Designing an antibody against acireductone dioxygenase

The starting design is an antibody Fv modelled against the Fe(2+)-requiring acireductone dioxygenase of Ridgeia piscesae.

Target: MVRAWYLEPTGDNDLSVSVPGDEQLLNQEEVTTTTGVRIYHITISRNPNDPVLHKLKQDIGIRYEDVIVIKEGKPEYRNQVRVFGTEHLHPDDEIRWLETGVTYYDVRTLDDGWVRLELSKGDLIVLPAGLYHRLVLAPGKTYLKMRRYFASESRWAGHRRPADDHPARRKYLAAMGPEVAVEGMRTDHAYRRLH

Starting design: VH: QVQLVQSGAEVKKPGSSVKVSCKASGGSKSRNHISWVRQAPGQGLEWMGGIIITIGRANYAQKFQGRVTITADESTSTAYMELSSLRSEDTAVYYCARRADGYRYYGLAVWGQGTTVTVSS VL: QSVLTQPPSVSEAPRQRVTISCSGSSSIIELHPVNWYQQLPGKAPKLLIYYNSKRPSGVSDRFSGSKSGTSASLAISGLQSEDEADYYCAAIDLKFFAAVFGGGTQLTVL

Predicted complex (target, then binder):
Amino acid sequence: MVRAWYLEPTGDNDLSVSVPGDEQLLNQEEVTTTTGVRIYHITISRNPNDPVLHKLKQDIGIRYEDVIVIKEGKPEYRNQVRVFGTEHLHPDDEIRWLETGVTYYDVRTLDDGWVRLELSKGDLIVLPAGLYHRLVLAPGKTYLKMRRYFASESRWAGHRRPADDHPARRKYLAAMGPEVAVEGMRTDHAYRRLH
Amino acid sequence: QVQLVQSGAEVKKPGSSVKVSCKASGGSKSRNHISWVRQAPGQGLEWMGGIIITIGRANYAQKFQGRVTITADESTSTAYMELSSLRSEDTAVYYCARRADGYRYYGLAVWGQGTTVTVSS
Amino acid sequence: QSVLTQPPSVSEAPRQRVTISCSGSSSIIELHPVNWYQQLPGKAPKLLIYYNSKRPSGVSDRFSGSKSGTSASLAISGLQSEDEADYYCAAIDLKFFAAVFGGGTQLTVL
Repeated sequence: MVRAWYLEPTGDNDLSVSVPGDEQLLNQEEVTTTTGVRIYHITISRNPNDPVLHKLKQDIGIRYEDVIVIKEGKPEYRNQVRVFGTEHLHPDDEIRWLETGVTYYDVRTLDDGWVRLELSKGDLIVLPAGLYHRLVLAPGKTYLKMRRYFASESRWAGHRRPADDHPARRKYLAAMGPEVAVEGMRTDHAYRRLH
Repeated sequence: QVQLVQSGAEVKKPGSSVKVSCKASGGSKSRNHISWVRQAPGQGLEWMGGIIITIGRANYAQKFQGRVTITADESTSTAYMELSSLRSEDTAVYYCARRADGYRYYGLAVWGQGTTVTVSS
Repeated sequence: QSVLTQPPSVSEAPRQRVTISCSGSSSIIELHPVNWYQQLPGKAPKLLIYYNSKRPSGVSDRFSGSKSGTSASLAISGLQSEDEADYYCAAIDLKFFAAVFGGGTQLTVL
């Protein structure tokens, strides 16, 4: 299961890298509400037809997939760590499904904090288009295998921050923009949002 | 540790406007949400609205929609609340508040000293 | 009128336990985290409990919060004279920290 927590400032712009106690962990609703990231767990199997994954692919319009392997000792290792670890956004919603290993995805909140998502085998996340994020190897974990799913193959590009003028970023902020904080706190909104 | 320092007390006539400032100093300069909360004499706390500074988006309690404008100047670390068409019932202490340094608190942990606004003819 | 209802006042003897209630519609209390604030006379409010039951650093474990259904509660154990204050519940929106405050409860320690 995905574990999630805020990266806390430790002074001098440093961030805490230790896993906090259970009382500091975020639940899935907190993560989705504050970042737009959707969280699933899908057991890795030889059968490619998991119904949850299938529905996600249809809803997002997934047309392409690949597998990345990060392994210490390979010639591309340092470059992969550097490139994936640089904060960026993508123009489309993308699925990440961890097949082997343990890794971190750091994702931004609207007030520019970091939420760290710890993925282990079978954990799957949907990263919304326009969300700033990065992939960070967990301490002592120098091997991972991850399946990635995309709507567009030939136009996939990470856009390094700053990318605030990118149409996907503007769309993300609009979608995450003001929920009306009404008037007795959402009684009318709760009634209508079911439809 | 971050502190919020508000502008001084104001005496206003009905029908006028007031603009209260809230400057953040010390501590982490991380940009997040600033809320405005008022308290009339002998009354409870009332949330008026707030702003997410990093994206420049404000939201307002329905009671104040159309009369309140909340803005921020990121370069000076200052938020502003302007209340228009003042009435005597707008006499209150006006607070700004935000979350503490760090992001684990979903609450207003840091409060300004308050600004007394008196509306009288 | 406040959409969150608190008793106007409560009182209890020193070293005893008191509970302050906060009730509202199911769409408010069930769907939103609840915070609690302490306001000493002439002072700005102080965050006491956030997200139903969590304590900020520096808040005594004599203060505890809970939430069930359409009601939230603040409990104060081992009452002390410095606990005399007004206490407010608030329902919050996690994304924008929009808030609705209860009417407040005046605590007297007899």

Numbering runs sequentially along each chain, not by an antibody scheme. Binder residues are marked heavy or light, and all others belong to the target. Every structure and outcome here is a computational prediction about the interface, not a measurement.

Heavy CDR-H2 rests on the L110 loop and helix residue L173. In CDR-H3, heavy R99 forms a salt bridge with D111, while heavy Y103, R104 and Y106 engage Y6, E8 and E30. The light chain gathers around M185, with CDR-L3 also reaching T33 and M176 through E179. The starting design is the first running best.

1. What does heavy R31→K + N32→P + I52→V do? It is predicted to be severely damaging, and no reliable pose emerges. Heavy R31 and N32 only graze D111, whereas heavy I52 packs against L110. Valine may shorten that hydrophobic contact and proline may distort CDR-H1, but the effects cannot be separated.

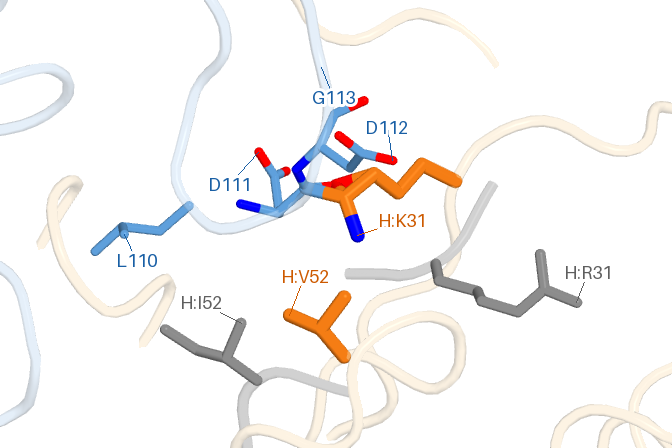
Heavy R31→K and I52→V near target L110, D111, D112 and G113, with old side chains gray, new ones orange and target residues blue. In every panel, a dashed line is a polar contact in that particular model; a bond that most other predictions lack is treated as absent in the text.

2. How does heavy R104→S + light I28→N + light F96→L fare? The prediction is strongly damaging, with no dependable placement. Heavy R104 bonds to E8 through its backbone, which serine could in principle also do. Light I28 covers M185 and light F96 covers G177 through E179, so lost nonpolar surface is one possible cause.

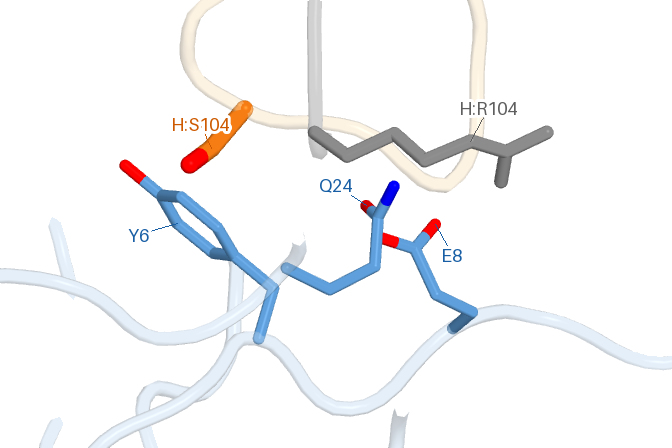
Heavy R104→S, overlaid on the earlier pose, with target Y6, E8 and Q24.

3. What about light A99→L alone? This mutation is predicted to be highly damaging, leaving the pose uncertain. The CDR-L3 alanine only brushes M185, so there may be no room for leucine, either against the target or within the loop.

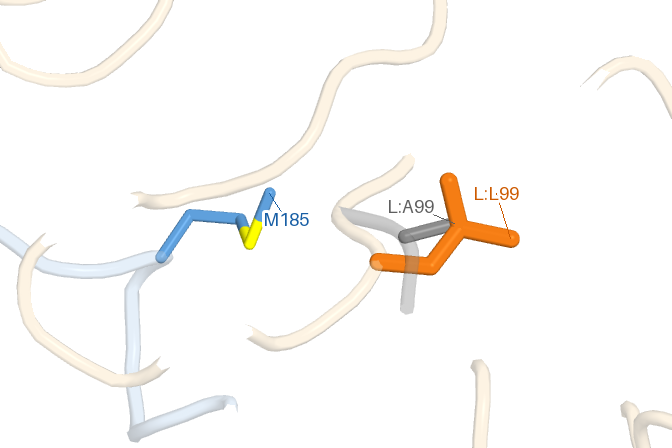
Light A99→L, overlaid on the earlier pose, with target M185.

4. What follows from heavy T54→V + light Y51→L? The pair is predicted to be severely damaging, and the complex cannot be placed reliably. Valine lacks the hydroxyl that lets heavy T54 bond to the L110 backbone, and leucine removes the light Y51 ring from E30. Either loss could matter.

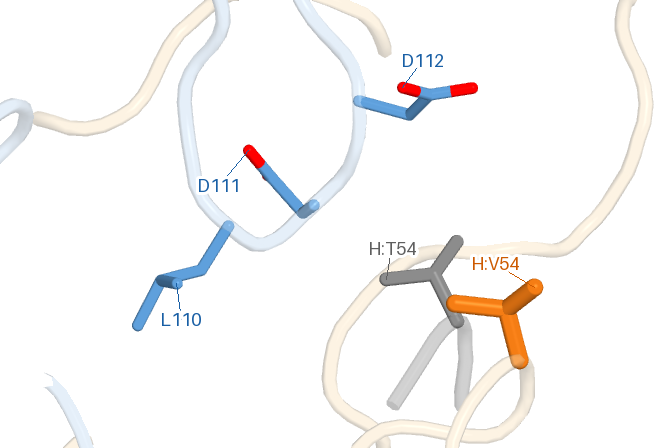
Heavy T54→V, overlaid on the earlier pose, with target L110, D111 and D112.

5. How does heavy T54→F + light L94→Y compare? It too is predicted to be strongly damaging, without a credible pose. Phenylalanine cannot donate a side-chain hydrogen bond to L110. Tyrosine adds bulk where light L94 skims E30, T33 and T34, so crowding is another possibility.

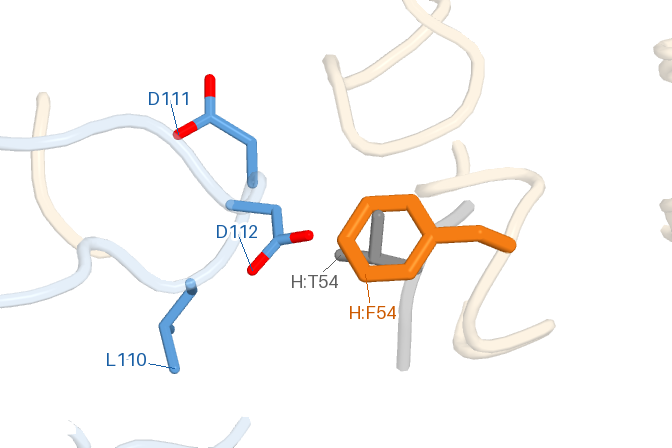
Heavy T54→F, overlaid on the earlier pose, with target L110, D111 and D112.

6. What is the effect of heavy R99→L + heavy Y103→L + light V100→F? The variant is predicted to be highly damaging and has no trustworthy pose. It removes the charge paired with D111 and the ring lying on Y6 and G113, while enlarging a side chain against M185. No one change can be singled out.

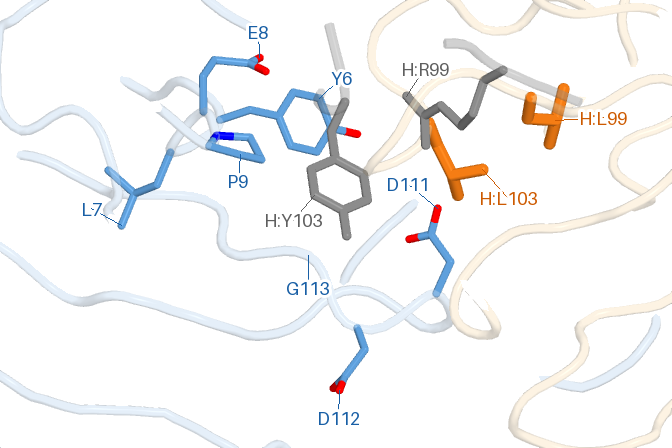
Heavy Y103→L and R99→L, overlaid on the earlier pose, with target Y6 through P9 and D111 through G113.

7. What does heavy R57→M do? It is predicted to be advantageous and becomes the running best. The CDR-H2 arginine hardly reaches L173, A174 and G177, whereas methionine packs against P178. A flexible, uncharged side chain probably suits this nonpolar helix end better. Heavy Y103 also gains contact with P9, and light K95 bonds to the M176 backbone.

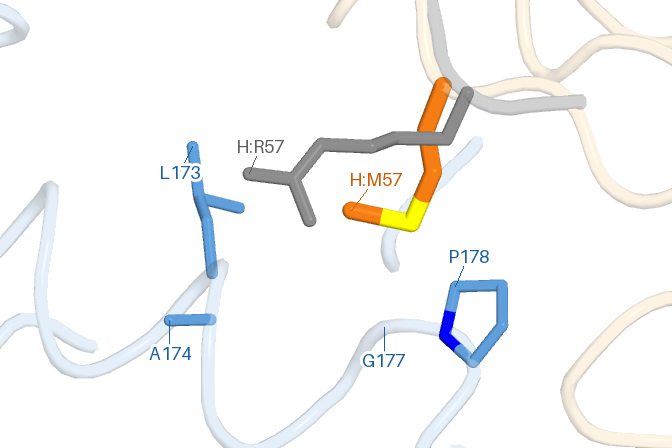
Heavy R57→M with target L173, A174, G177 and P178.

8. What happens with light H32→Y? The mutation is predicted to be severely damaging. Tyrosine keeps the CDR-L1 contact with M185 and adds Y191, but the pose shifts and heavy Y103 loses contact with D111. The larger ring seems to gain a local contact at the expense of the overall fit.

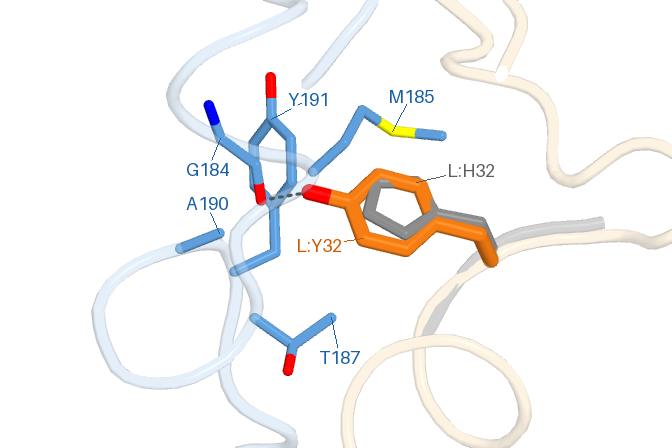
Light H32→Y with target G184, M185, T187, A190 and Y191.

9. How does heavy G102→S + light K95→R perform? Predicted to be advantageous, the pair joins heavy M57 in the running best. Serine hydrogen-bonds to E8, which glycine scarcely touches. Arginine keeps lysine's packing and backbone bond at M176 and extends to T33 and R186, despite the latter's like charge. Heavy M57 also reaches L173, and light H32 bonds to the R186 backbone. Either mutation, or both, may supply the gain.

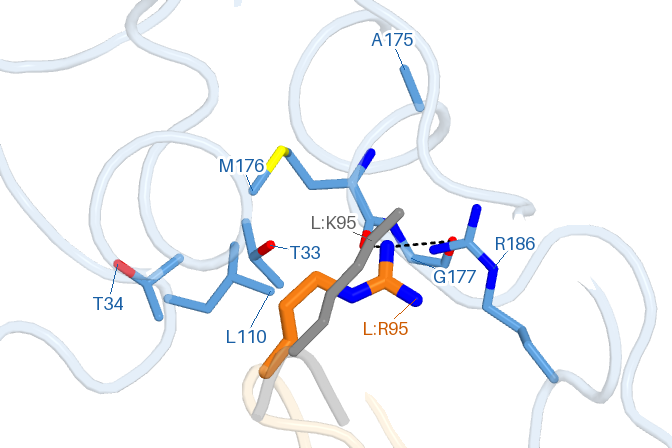
Light K95→R with target T33, T34, L110, A175, M176, G177 and R186.

10. What comes of light A91→F + A98→N? The prediction is strongly damaging, with the placement unresolved. Both CDR-L3 alanines sit at the fringe of M185, light A98 also near G184. Larger side chains may crowd this region or reshape the loop.

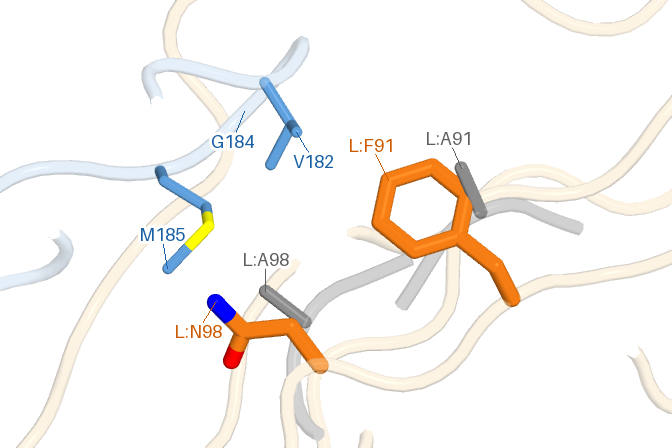
Light A98→N and A91→F with target V182, G184 and M185.

11. What about heavy T54→H? It is predicted to be tolerated, scoring about level, and is not carried forward. In the running best, threonine lies against D112. Histidine keeps that contact, adds D111 and bonds to the L110 backbone. Light H32 loses its bond to R186, which may offset these gains.

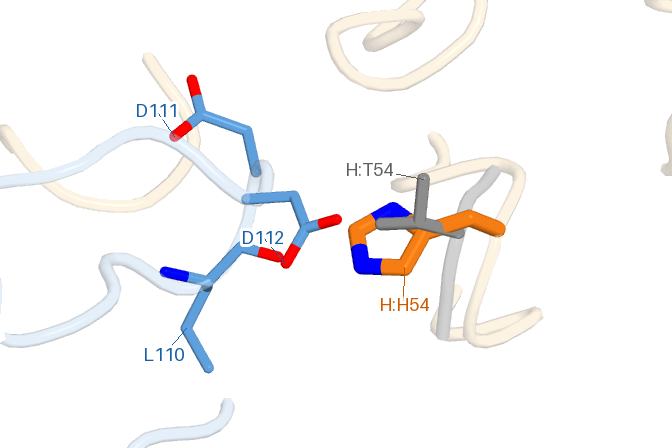
Heavy T54→H with target L110, D111 and D112.

12. How does heavy Y106→F + light L31→Q + light V100→M fare? This variant is predicted to be damaging. Without its hydroxyl, heavy F106 loses the bonds to Y6 and E30 and keeps no stable contact. Light Q31 gives up leucine's packing on D188 and H189, and the heavy R104 bond to E8 also goes. Light M100 spreads from M185 onto E183 and G184, and new light-chain bonds reach E23, E30 and T33, but these apparently do not compensate.

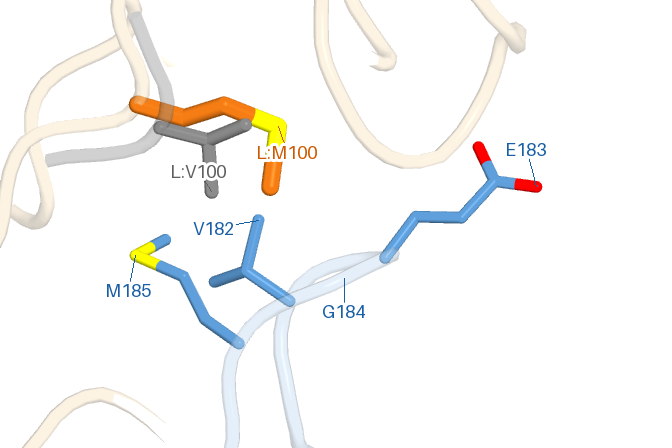
Light V100→M with target V182, E183, G184 and M185.

13. What does heavy I55→L + light A91→T + light F96→P do? It is predicted to be highly damaging, and no convincing pose remains. Heavy I55 and light F96 both touch L110, the latter also G177 and P178. Reshaping both may loosen that patch, while proline constrains CDR-L3 and threonine adds bulk near M185. The cause stays ambiguous.

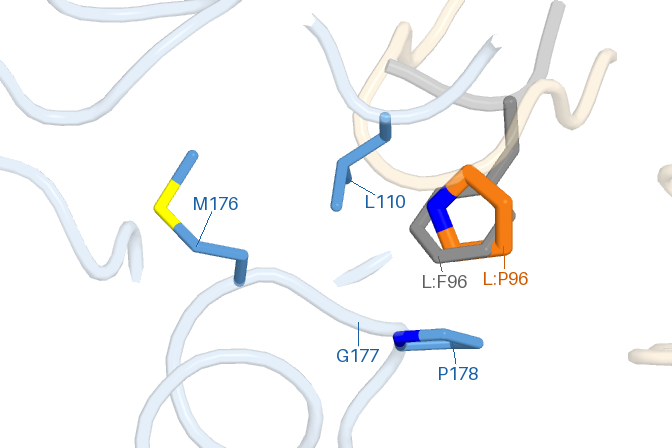
Light F96→P with target L110, M176, G177 and P178.

14. What is the result of heavy T54→N + light D93→E + light F96→I? The trio is predicted to be advantageous and is kept as the running best. Asparagine trades contact with D112 for D111 and bonds to the L110 backbone, as histidine does. The longer glutamate packs against M185, which aspartate only grazes. Isoleucine leaves L110 but holds G177 and P178, so a ring is not essential there. Light F97 gains D111, while light L94 loses T33. The credit belongs to the set.

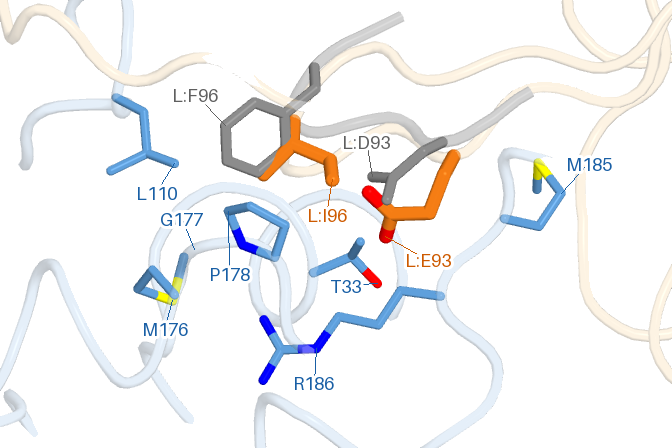
Light F96→I and D93→E with target T33, L110, M176, G177, P178, M185 and R186.

15. What happens with light A91→L? It is predicted to be damaging. Leucine packs against M185 more fully than alanine, and light L94 gains E30. However, light I28 loses M185, light R95 loses R186 and heavy M57 loses P178. Added bulk probably disturbs neighbouring contacts, consistent with the variants carrying phenylalanine or threonine here.

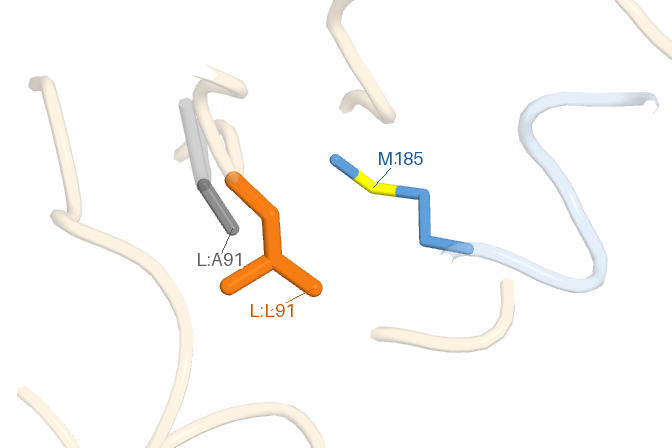
Light A91→L with target M185.

16. What does heavy D101→G do? The prediction is damaging. Aspartate only skims E8 and P9, and glycine only E8. Elsewhere, light Y51 loses a bond to N27 and light L94 gains E30. Direct contacts explain little, though glycine may make CDR-H3 too flexible.

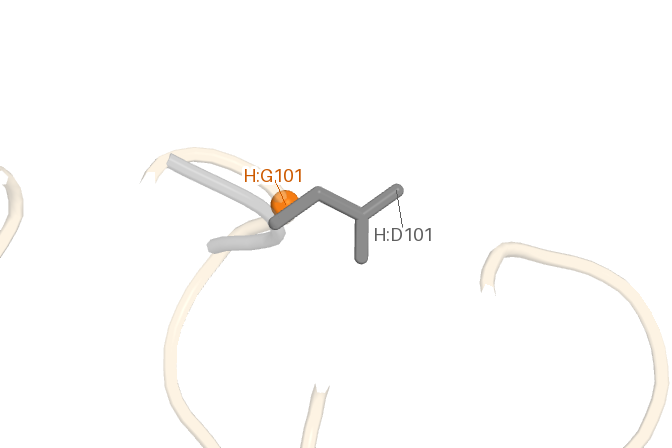
Heavy D101→G, with no target residue close enough to be drawn.

The overall best is variant 14, carrying heavy T54→N + R57→M + G102→S and light D93→E + K95→R + F96→I. It is predicted to be greatly advantageous relative to the start, and its interface is modelled with confidence.

Final design: VH: QVQLVQSGAEVKKPGSSVKVSCKASGGSKSRNHISWVRQAPGQGLEWMGGIIINIGMANYAQKFQGRVTITADESTSTAYMELSSLRSEDTAVYYCARRADSYRYYGLAVWGQGTTVTVSS VL: QSVLTQPPSVSEAPRQRVTISCSGSSSIIELHPVNWYQQLPGKAPKLLIYYNSKRPSGVSDRFSGSKSGTSASLAISGLQSEDEADYYCAAIELRIFAAVFGGGTQLTVL

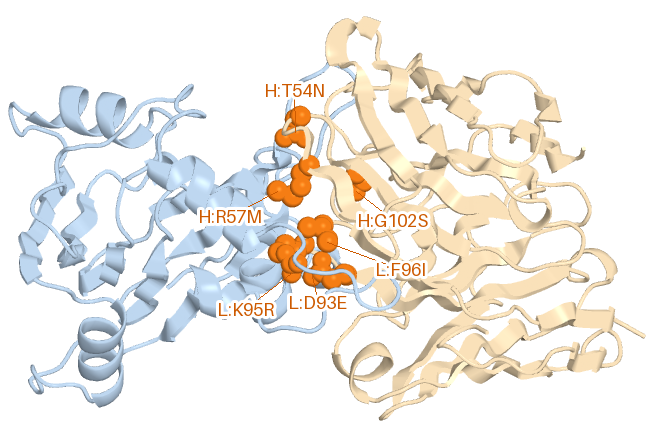
The final complex, with the target pale blue, the binder pale orange and side chains that differ from the start as orange spheres.

Against this target, the predictions favor nonpolar side chains over L110, L173, G177 and P178, supplied by heavy I52, I55 and M57 and light I96. The L110 loop appears to suit a hydrogen-bond donor at heavy 54 and a positive partner for D111 at heavy 99. Around Y6, E8 and E30, the favored design uses tyrosines at heavy 103 and 106 and light 51, with serine at heavy 102. Light R95 spans T33, M176 and R186, while light I28, H32 and E93 surround M185. Many of these preferences rest on grouped mutations or retained contacts, so they are tentative.

The clearest warnings come from single mutations. The predictions favor keeping alanine at light 91 and 99, histidine over tyrosine at light 32, and aspartate over glycine at heavy 101. Near M185 especially, they discourage adding bulk simply to make another contact.